# Side-chain substitutions in an antibody against ribosomal protein L29

The target is 50S ribosomal protein L29 from Bacillota, a component of the large subunit of the bacterial ribosome.

Target sequence: MYYTKEELAEAKRQIDSTIHKLQQTLKTLQSKEKAEKCQSQITLARRRVKAFTIASDLIAKEAERQTEESAP

The binder is an antibody Fv with these starting sequences: VH: QVQLVQSGAEVKKPGASVKVSCKASGYSFFFYYINWMRQAPGQGLEWMGWIYGFDGDTTYADKFQGRVTFTLDTSISTAYMELSRLRSDDTAVYYCARGSYSPNYGYFPYWGQGTLVTVSS VL: DVVMTQSPLSLPVTLGQPASISCRSSQSLLFLDGNNFVHWYLQKPGQSPQLLIYLASNRASGVPDRFSGSGSGTDFTLKISRVEAEDVGVYYCMQSWDEPRTFGQGTKLEIK

In silico complex, binder last:
Amino acid sequence: MYYTKEELAEAKRQIDSTIHKLQQTLKTLQSKEKAEKCQSQITLARRRVKAFTIASDLIAKEAERQTEESAP
Amino acid sequence: QVQLVQSGAEVKKPGASVKVSCKASGYSFFFYYINWMRQAPGQGLEWMGWIYGFDGDTTYADKFQGRVTFTLDTSISTAYMELSRLRSDDTAVYYCARGSYSPNYGYFPYWGQGTLVTVSS
Amino acid sequence: DVVMTQSPLSLPVTLGQPASISCRSSQSLLFLDGNNFVHWYLQKPGQSPQLLIYLASNRASGVPDRFSGSGSGTDFTLKISRVEAEDVGVYYCMQSWDEPRTFGQGTKLEIK
């Protein structure tokens, strides 16, 4: 299954934007007071940052693979 | 082999503008941010901001907001940095650098060779 | 802005001996995922910076294993187990926790 360069770029943009929003949420929740009250939210957001970072990495690697396949 | 090749050295007078180019090769330009740094003679490094290769979205460090503009020509995989209303303390080597493949980590694995901009009367 | 403070600023070292460079941040760089958002670069004489270490302890591709990074929170260290002539240059730490990205002042390593 092949995705176009444009589809891969758009997917990565959406994932990276989501990672950024999750990181801002985590920075807010890291205050000592909020961290004590929001442990499950923090755990979930951490797992999502990690998962989406993996996905972003794999999209970039697929784009590099497609470049190598089109090289002479 | 990722390469970032910058335009040549420039000499400018105070009040002028300069536009530095950064031509990228060896990777999918759309997928990465280009960051801009500068280094005054004998001094350390200063981050100026970034531009995203896909859609040209930008962020400028507050210090440069209003004087710096980043642009792209995606057809030739090239990023540009333009700095206006130059002062003598803008004399520096200007670098472009490609960001990490995940932009949230924020490190710079590849750098251009640098462009010396000298601002003198 | 996050301030990065390096020490020493000048580091004369005998060839073959270890070297250690310290970097301290004005706030914690430890993210909740366990990563520290600090990176190390070497600028050899007349060259652009090159990445040595990312996320505190990961060696960049092609960097010799005599380079290592450690630390967490606000205190970070770059170590060179045995200094070689090619290691001469200025070492910078950089934080990517927040924007603007900020660099330490640099540590100039010289062979004495």

The site is helical. Ala9 lies beside charged Glu10 and Arg13 in the region facing the heavy chain, while Gln23, Leu26, Lys27, Gln30 and Arg46 face the light chain. Binder residues carry the prefix H: (heavy) or L: (light), target residues carry none, and numbering is sequential along each chain.

All structures and effects on binding are computed, and none has been tested experimentally. Each design is built on, and compared with, the incumbent, the best design so far.

## Design 1: L:L32Y

L:Leu32, in CDR-L1, rests against Leu26 and Gln30 and hydrogen-bonds through its backbone to Arg46. With tyrosine, predicted affinity is about the same, and leucine stays. The tyrosine adds packing against Arg46 and a hydrogen bond to Gln30, so extra contacts need not bring a net gain.

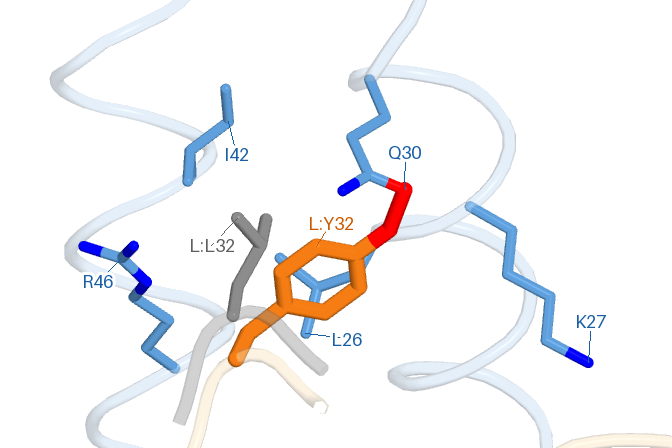
L:L32Y near Leu26, Gln30 and Arg46, with the old side chain gray, the new one orange and target residues blue. Dashes in these pictures mark polar contacts in a single prediction; the text follows the consensus of the predictions, so the two can differ.

## Design 2: H:F31R

H:Phe31, in CDR-H1, lies against Leu8, Ala9, Lys12 and Ala63. Predicted affinity falls with arginine, and the incumbent stands. The new side chain cannot be placed reliably, but a charged group probably suits this largely nonpolar patch poorly.

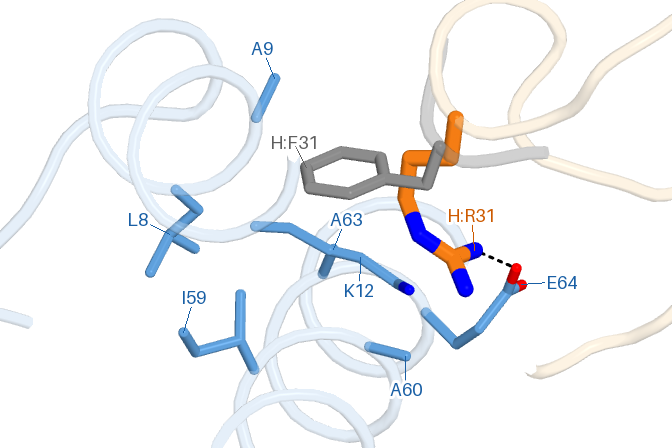
H:F31R among Leu8, Ala9, Lys12 and Ala63.

## Design 3: H:N104S

In CDR-H3, H:Asn104 touches Ile19 and Gln23. Serine leaves predicted affinity essentially unchanged and is not kept. It trades that packing for a hydrogen bond to Gln23. Elsewhere, some packing shifts and L:Asp98 loses its salt bridge to Lys27, so gains and losses may cancel.

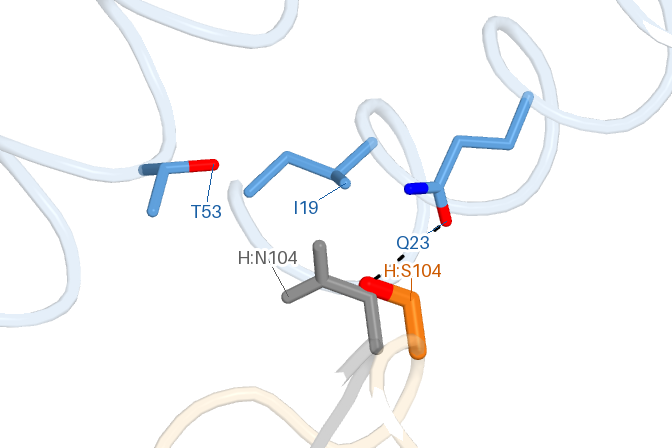
H:N104S beside Ile19 and Gln23.

## Design 4: L:F31H

L:Phe31, in CDR-L1, contacts Gln23 and Leu26. Predicted affinity holds steady with histidine, so phenylalanine remains. Histidine retains both contacts, reaches Lys27 and hydrogen-bonds to the Gln23 backbone. Losses elsewhere, including the salt bridge from H:Asp55 to Arg13, may offset these additions.

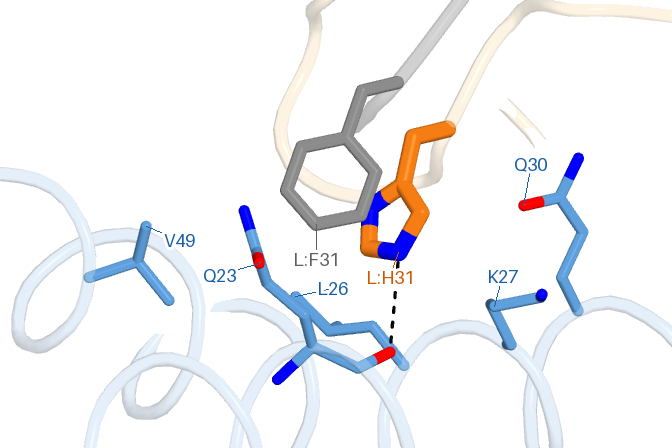
L:F31H with Gln23, Leu26 and Lys27.

## Design 5: H:Y105S

H:Tyr105, in CDR-H3, leans on Thr53. When serine replaces it, predicted affinity falls, and the substitution is dropped. The position of the serine is uncertain, though so short a side chain is unlikely to cover the surface that the ring does.

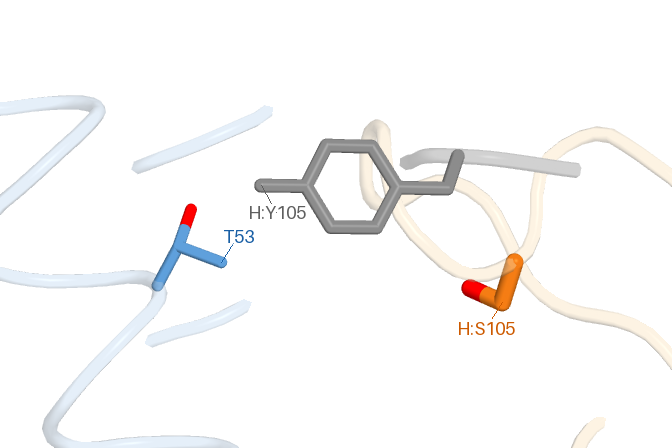
H:Y105S next to Thr53.

## Design 6: H:F54Y

H:Phe54, in CDR-H2, sits against Ala9 and Arg13. Predicted affinity rises with tyrosine, and this design becomes the incumbent. The ring keeps both contacts, and the residue now also packs against Glu10 and hydrogen-bonds to it. The likely advantage is that a hydroxyl finds a polar partner without sacrificing the existing aromatic fit.

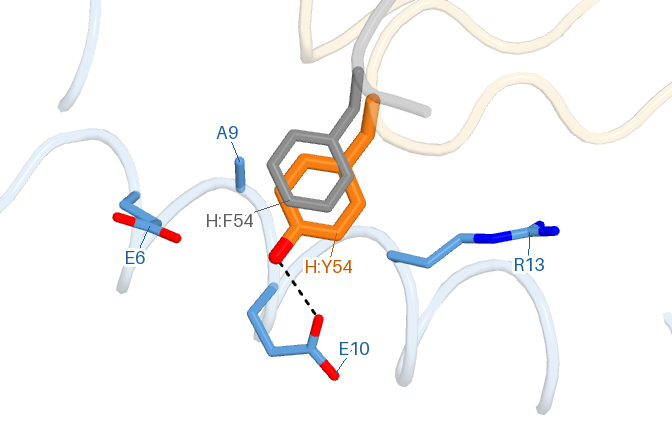
H:F54Y beside Ala9, Glu10 and Arg13.

## Design 7: H:Y52D + L:F31N

H:Tyr52, in CDR-H2, lies along Arg13, while L:Phe31 meets Gln23 and Leu26. Replacing them with aspartate and asparagine makes predicted affinity fall, and neither is retained. H:Asp52 forms a salt bridge with Arg13, but L:Asn31 only grazes the target. Lost packing may outweigh the new charge pair, although the cost cannot be assigned to either position.

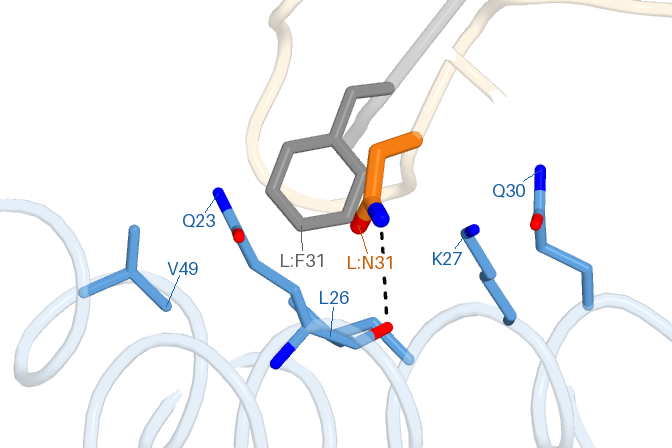
L:F31N near Gln23, Leu26, Lys27 and Gln30.

## Design 8: H:F31L + L:W97Y

In the incumbent, H:Phe31 spans Leu8, Ala9, Lys12, Ile59, Ala60 and Ala63. L:Trp97, in CDR-L3, holds Lys27 through packing and a backbone hydrogen bond. Predicted affinity falls for this pair, which is set aside.

L:Tyr97 preserves the Lys27 contacts and adds a hydrogen bond to Gln30, whereas H:Leu31 no longer reaches Leu8, Ile59 or Ala63. Poorer coverage of that nonpolar patch is a plausible cause, though this design alone cannot establish it.

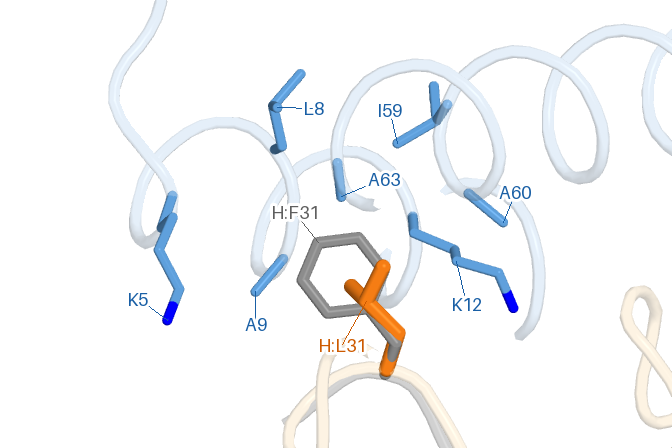
H:F31L among Leu8, Ala9, Lys12, Ile59, Ala60 and Ala63.

## Design 9: H:P103A + L:W97Y

H:Pro103, in CDR-H3, rests on Asp16, and L:Trp97 on Lys27. With alanine and tyrosine in their places, predicted affinity scarcely moves, and the incumbent stays. Alanine makes only marginal contact with Asp16, while tyrosine maintains the hold on Lys27. A new hydrogen bond from H:Ser102 to the target's Asp57 may compensate for lost packing.

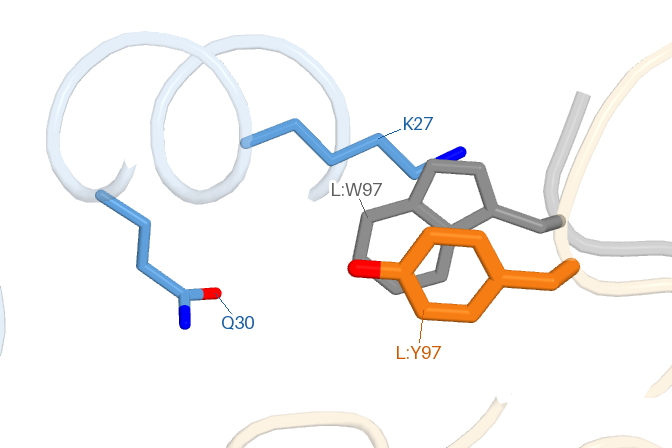
L:W97Y beside Lys27 and Gln30.

## Design 10: H:Y52F

This substitution removes the hydroxyl from H:Tyr52, which contacts Arg13. Predicted affinity is much as before, and tyrosine is retained. Phenylalanine also packs against Arg13, suggesting that the ring matters more here than the hydroxyl.

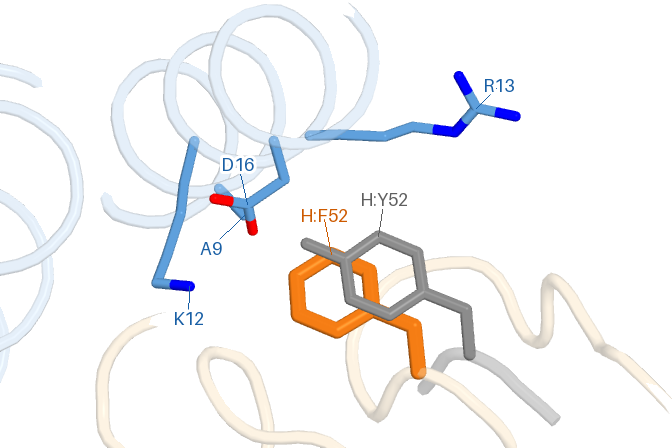
H:Y52F with Ala9, Lys12, Arg13 and Asp16.

## Design 11: H:P103R + L:W97D

H:Pro103 touches Asp16 and L:Trp97 touches Lys27, so each substitution puts an opposite charge beside a charged target residue. Predicted affinity falls, and both are discarded.

H:Arg103 packs against Asp16 and hydrogen-bonds to its backbone, without forming a salt bridge. L:Asp97 does form one with Lys27 but gives up the packing. Charged groups are costly to remove from water, and these contacts may not repay that cost. The share of each substitution is unknown.

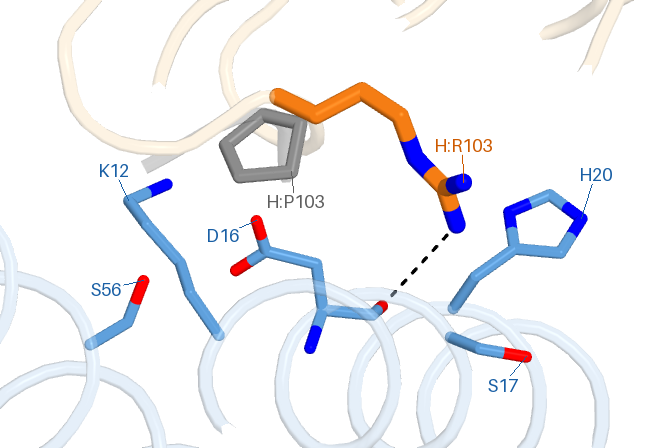
H:P103R near Lys12, Asp16 and His20.

## Design 12: H:D55Y + L:W97L

H:Asp55, in CDR-H2, makes a salt bridge with Arg13, and L:Trp97 lies against Lys27. With tyrosine and leucine, predicted affinity falls, leaving the incumbent in place. Neither new side chain is modeled with confidence, so their contacts offer no explanation. Removing the charge, the large ring or both could be responsible.

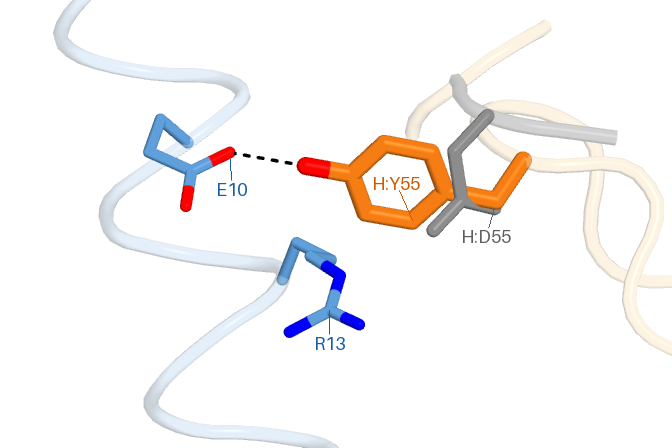
H:D55Y beside Glu10 and Arg13.

## Design 13: H:D55Y + L:L32N

H:Asp55 pairs with Arg13, while L:Leu32 contacts Leu26, Gln30, Ile42 and Arg46 in the incumbent. Predicted affinity falls when they become tyrosine and asparagine, and the pair is not carried forward.

L:Asn32 keeps the packing and hydrogen-bonds to Gln30 and, through its backbone, to Arg46. H:Tyr55 loses the salt bridge and bonds to Glu10, while H:Tyr54 loses its contacts with Glu10 and Arg13. The neighboring tyrosines may compete for one site. Both designs containing H:D55Y fare worse, which casts suspicion on it without isolating it.

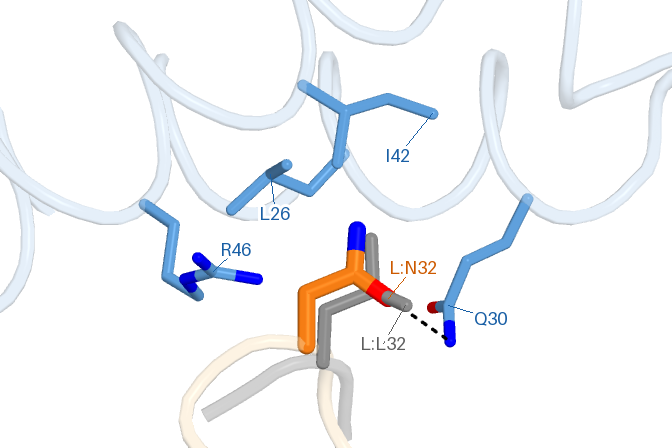
L:L32N among Leu26, Gln30, Ile42 and Arg46.

## Design 14: L:W97Y

L:Trp97, the partner of Lys27, now changes to tyrosine on its own. Predicted affinity stays about level, and tryptophan remains. Here tyrosine merely brushes Gln30, although it holds Lys27 in designs 8 and 9, so the contacts do not readily explain the tolerance. The neutral result does point to H:F31L as the likelier source of the loss in design 8.

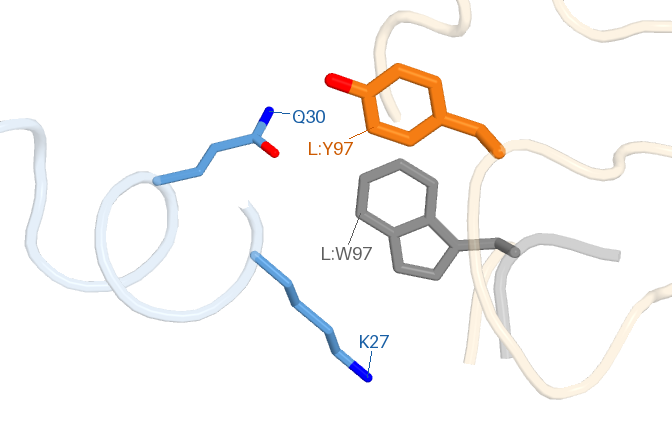
L:W97Y with Lys27 and Gln30.

## Design 15: L:F31L

Leucine replaces the ring of L:Phe31, which meets Gln23 and Leu26. Predicted affinity rises, and the substitution joins H:F54Y in the incumbent. Leucine keeps both contacts and adds Lys27, while H:Asn104 gains packing against His20 and a hydrogen bond to the Asp16 backbone. Histidine also reaches Lys27 from this position without benefit, so the gain may come from the fit of a branched, nonpolar side chain.

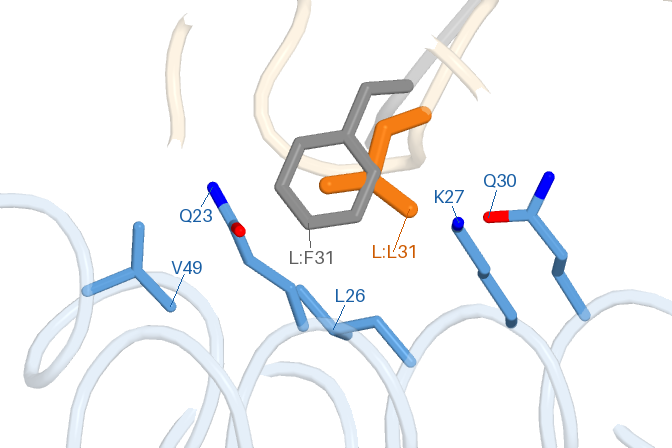
L:F31L beside Gln23, Leu26 and Lys27.

## Design 16: H:Y101S + L:D33T

H:Tyr101, in CDR-H3, lies against the target's Asp57 and bonds through its backbone to Lys12. L:Asp33, in CDR-L1, only skims Gln23, Leu26, Arg46 and Val49. With serine and threonine, predicted affinity rises, and both are kept.

H:Ser101 preserves the backbone bond, and neighboring H:Ser102 gains a hydrogen bond to Asp57. L:Thr33 settles against Arg46 and Val49, and L:Asp98 regains its salt bridge with Lys27. Threonine's methyl group may suit Val49, and serine may give CDR-H3 room to adjust, but their contributions cannot be separated.

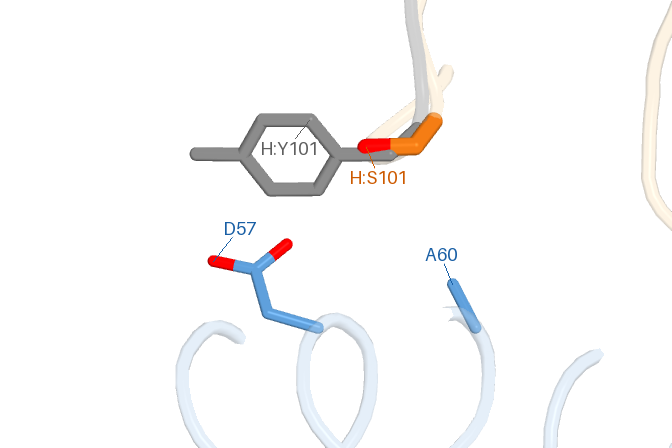
H:Y101S near the target's Asp57 and Ala60.

## The final design

Design 16 ranks highest, carrying H:F54Y + H:Y101S + L:F31L + L:D33T. Its predicted affinity is far above that of the starting antibody, and its interface is modeled with confidence.

Final sequences: VH: QVQLVQSGAEVKKPGASVKVSCKASGYSFFFYYINWMRQAPGQGLEWMGWIYGYDGDTTYADKFQGRVTFTLDTSISTAYMELSRLRSDDTAVYYCARGSSSPNYGYFPYWGQGTLVTVSS VL: DVVMTQSPLSLPVTLGQPASISCRSSQSLLLLTGNNFVHWYLQKPGQSPQLLIYLASNRASGVPDRFSGSGSGTDFTLKISRVEAEDVGVYYCMQSWDEPRTFGQGTKLEIK

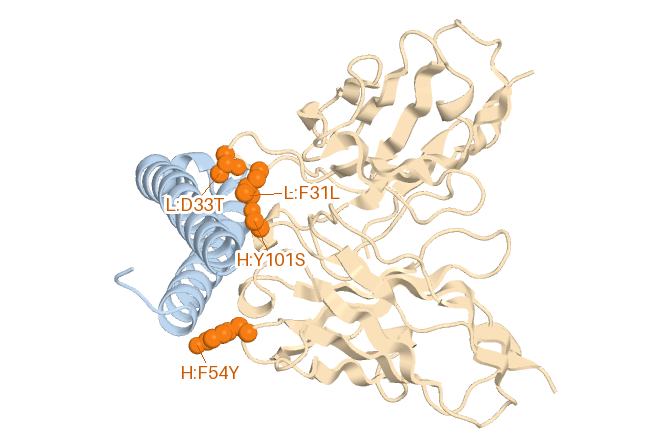
The final complex, with the target pale blue, the binder pale orange and side chains that differ from the start as orange spheres.

## What this target wants from a binder

On the heavy chain, the predictions favor phenylalanine at H:31 over the patch around Leu8, Ala9 and Ala63, and tyrosine at H:105 against Thr53. Around Arg13, they favor an aromatic ring at H:52, a tyrosine at H:54 that also bonds to Glu10, and retaining the salt bridges from H:Asp55 and H:Asp57.

On the light chain, they favor leucine at L:31 against Gln23, Leu26 and Lys27, and tryptophan or tyrosine at L:97, with L:Asp98 pairing with Lys27. Threonine at L:33 and serine at H:101 are supported as a pair. L:32 tolerates tyrosine, and H:104 tolerates serine.

The predictions argue against arginine, and probably leucine, at H:31, and against serine at H:105. Paired substitutions also suggest avoiding tyrosine at H:55 and the exchange of aromatic packing for a salt bridge. Even on this highly charged surface, the models tend to favor preserving packing and adding polar contacts where they leave it intact.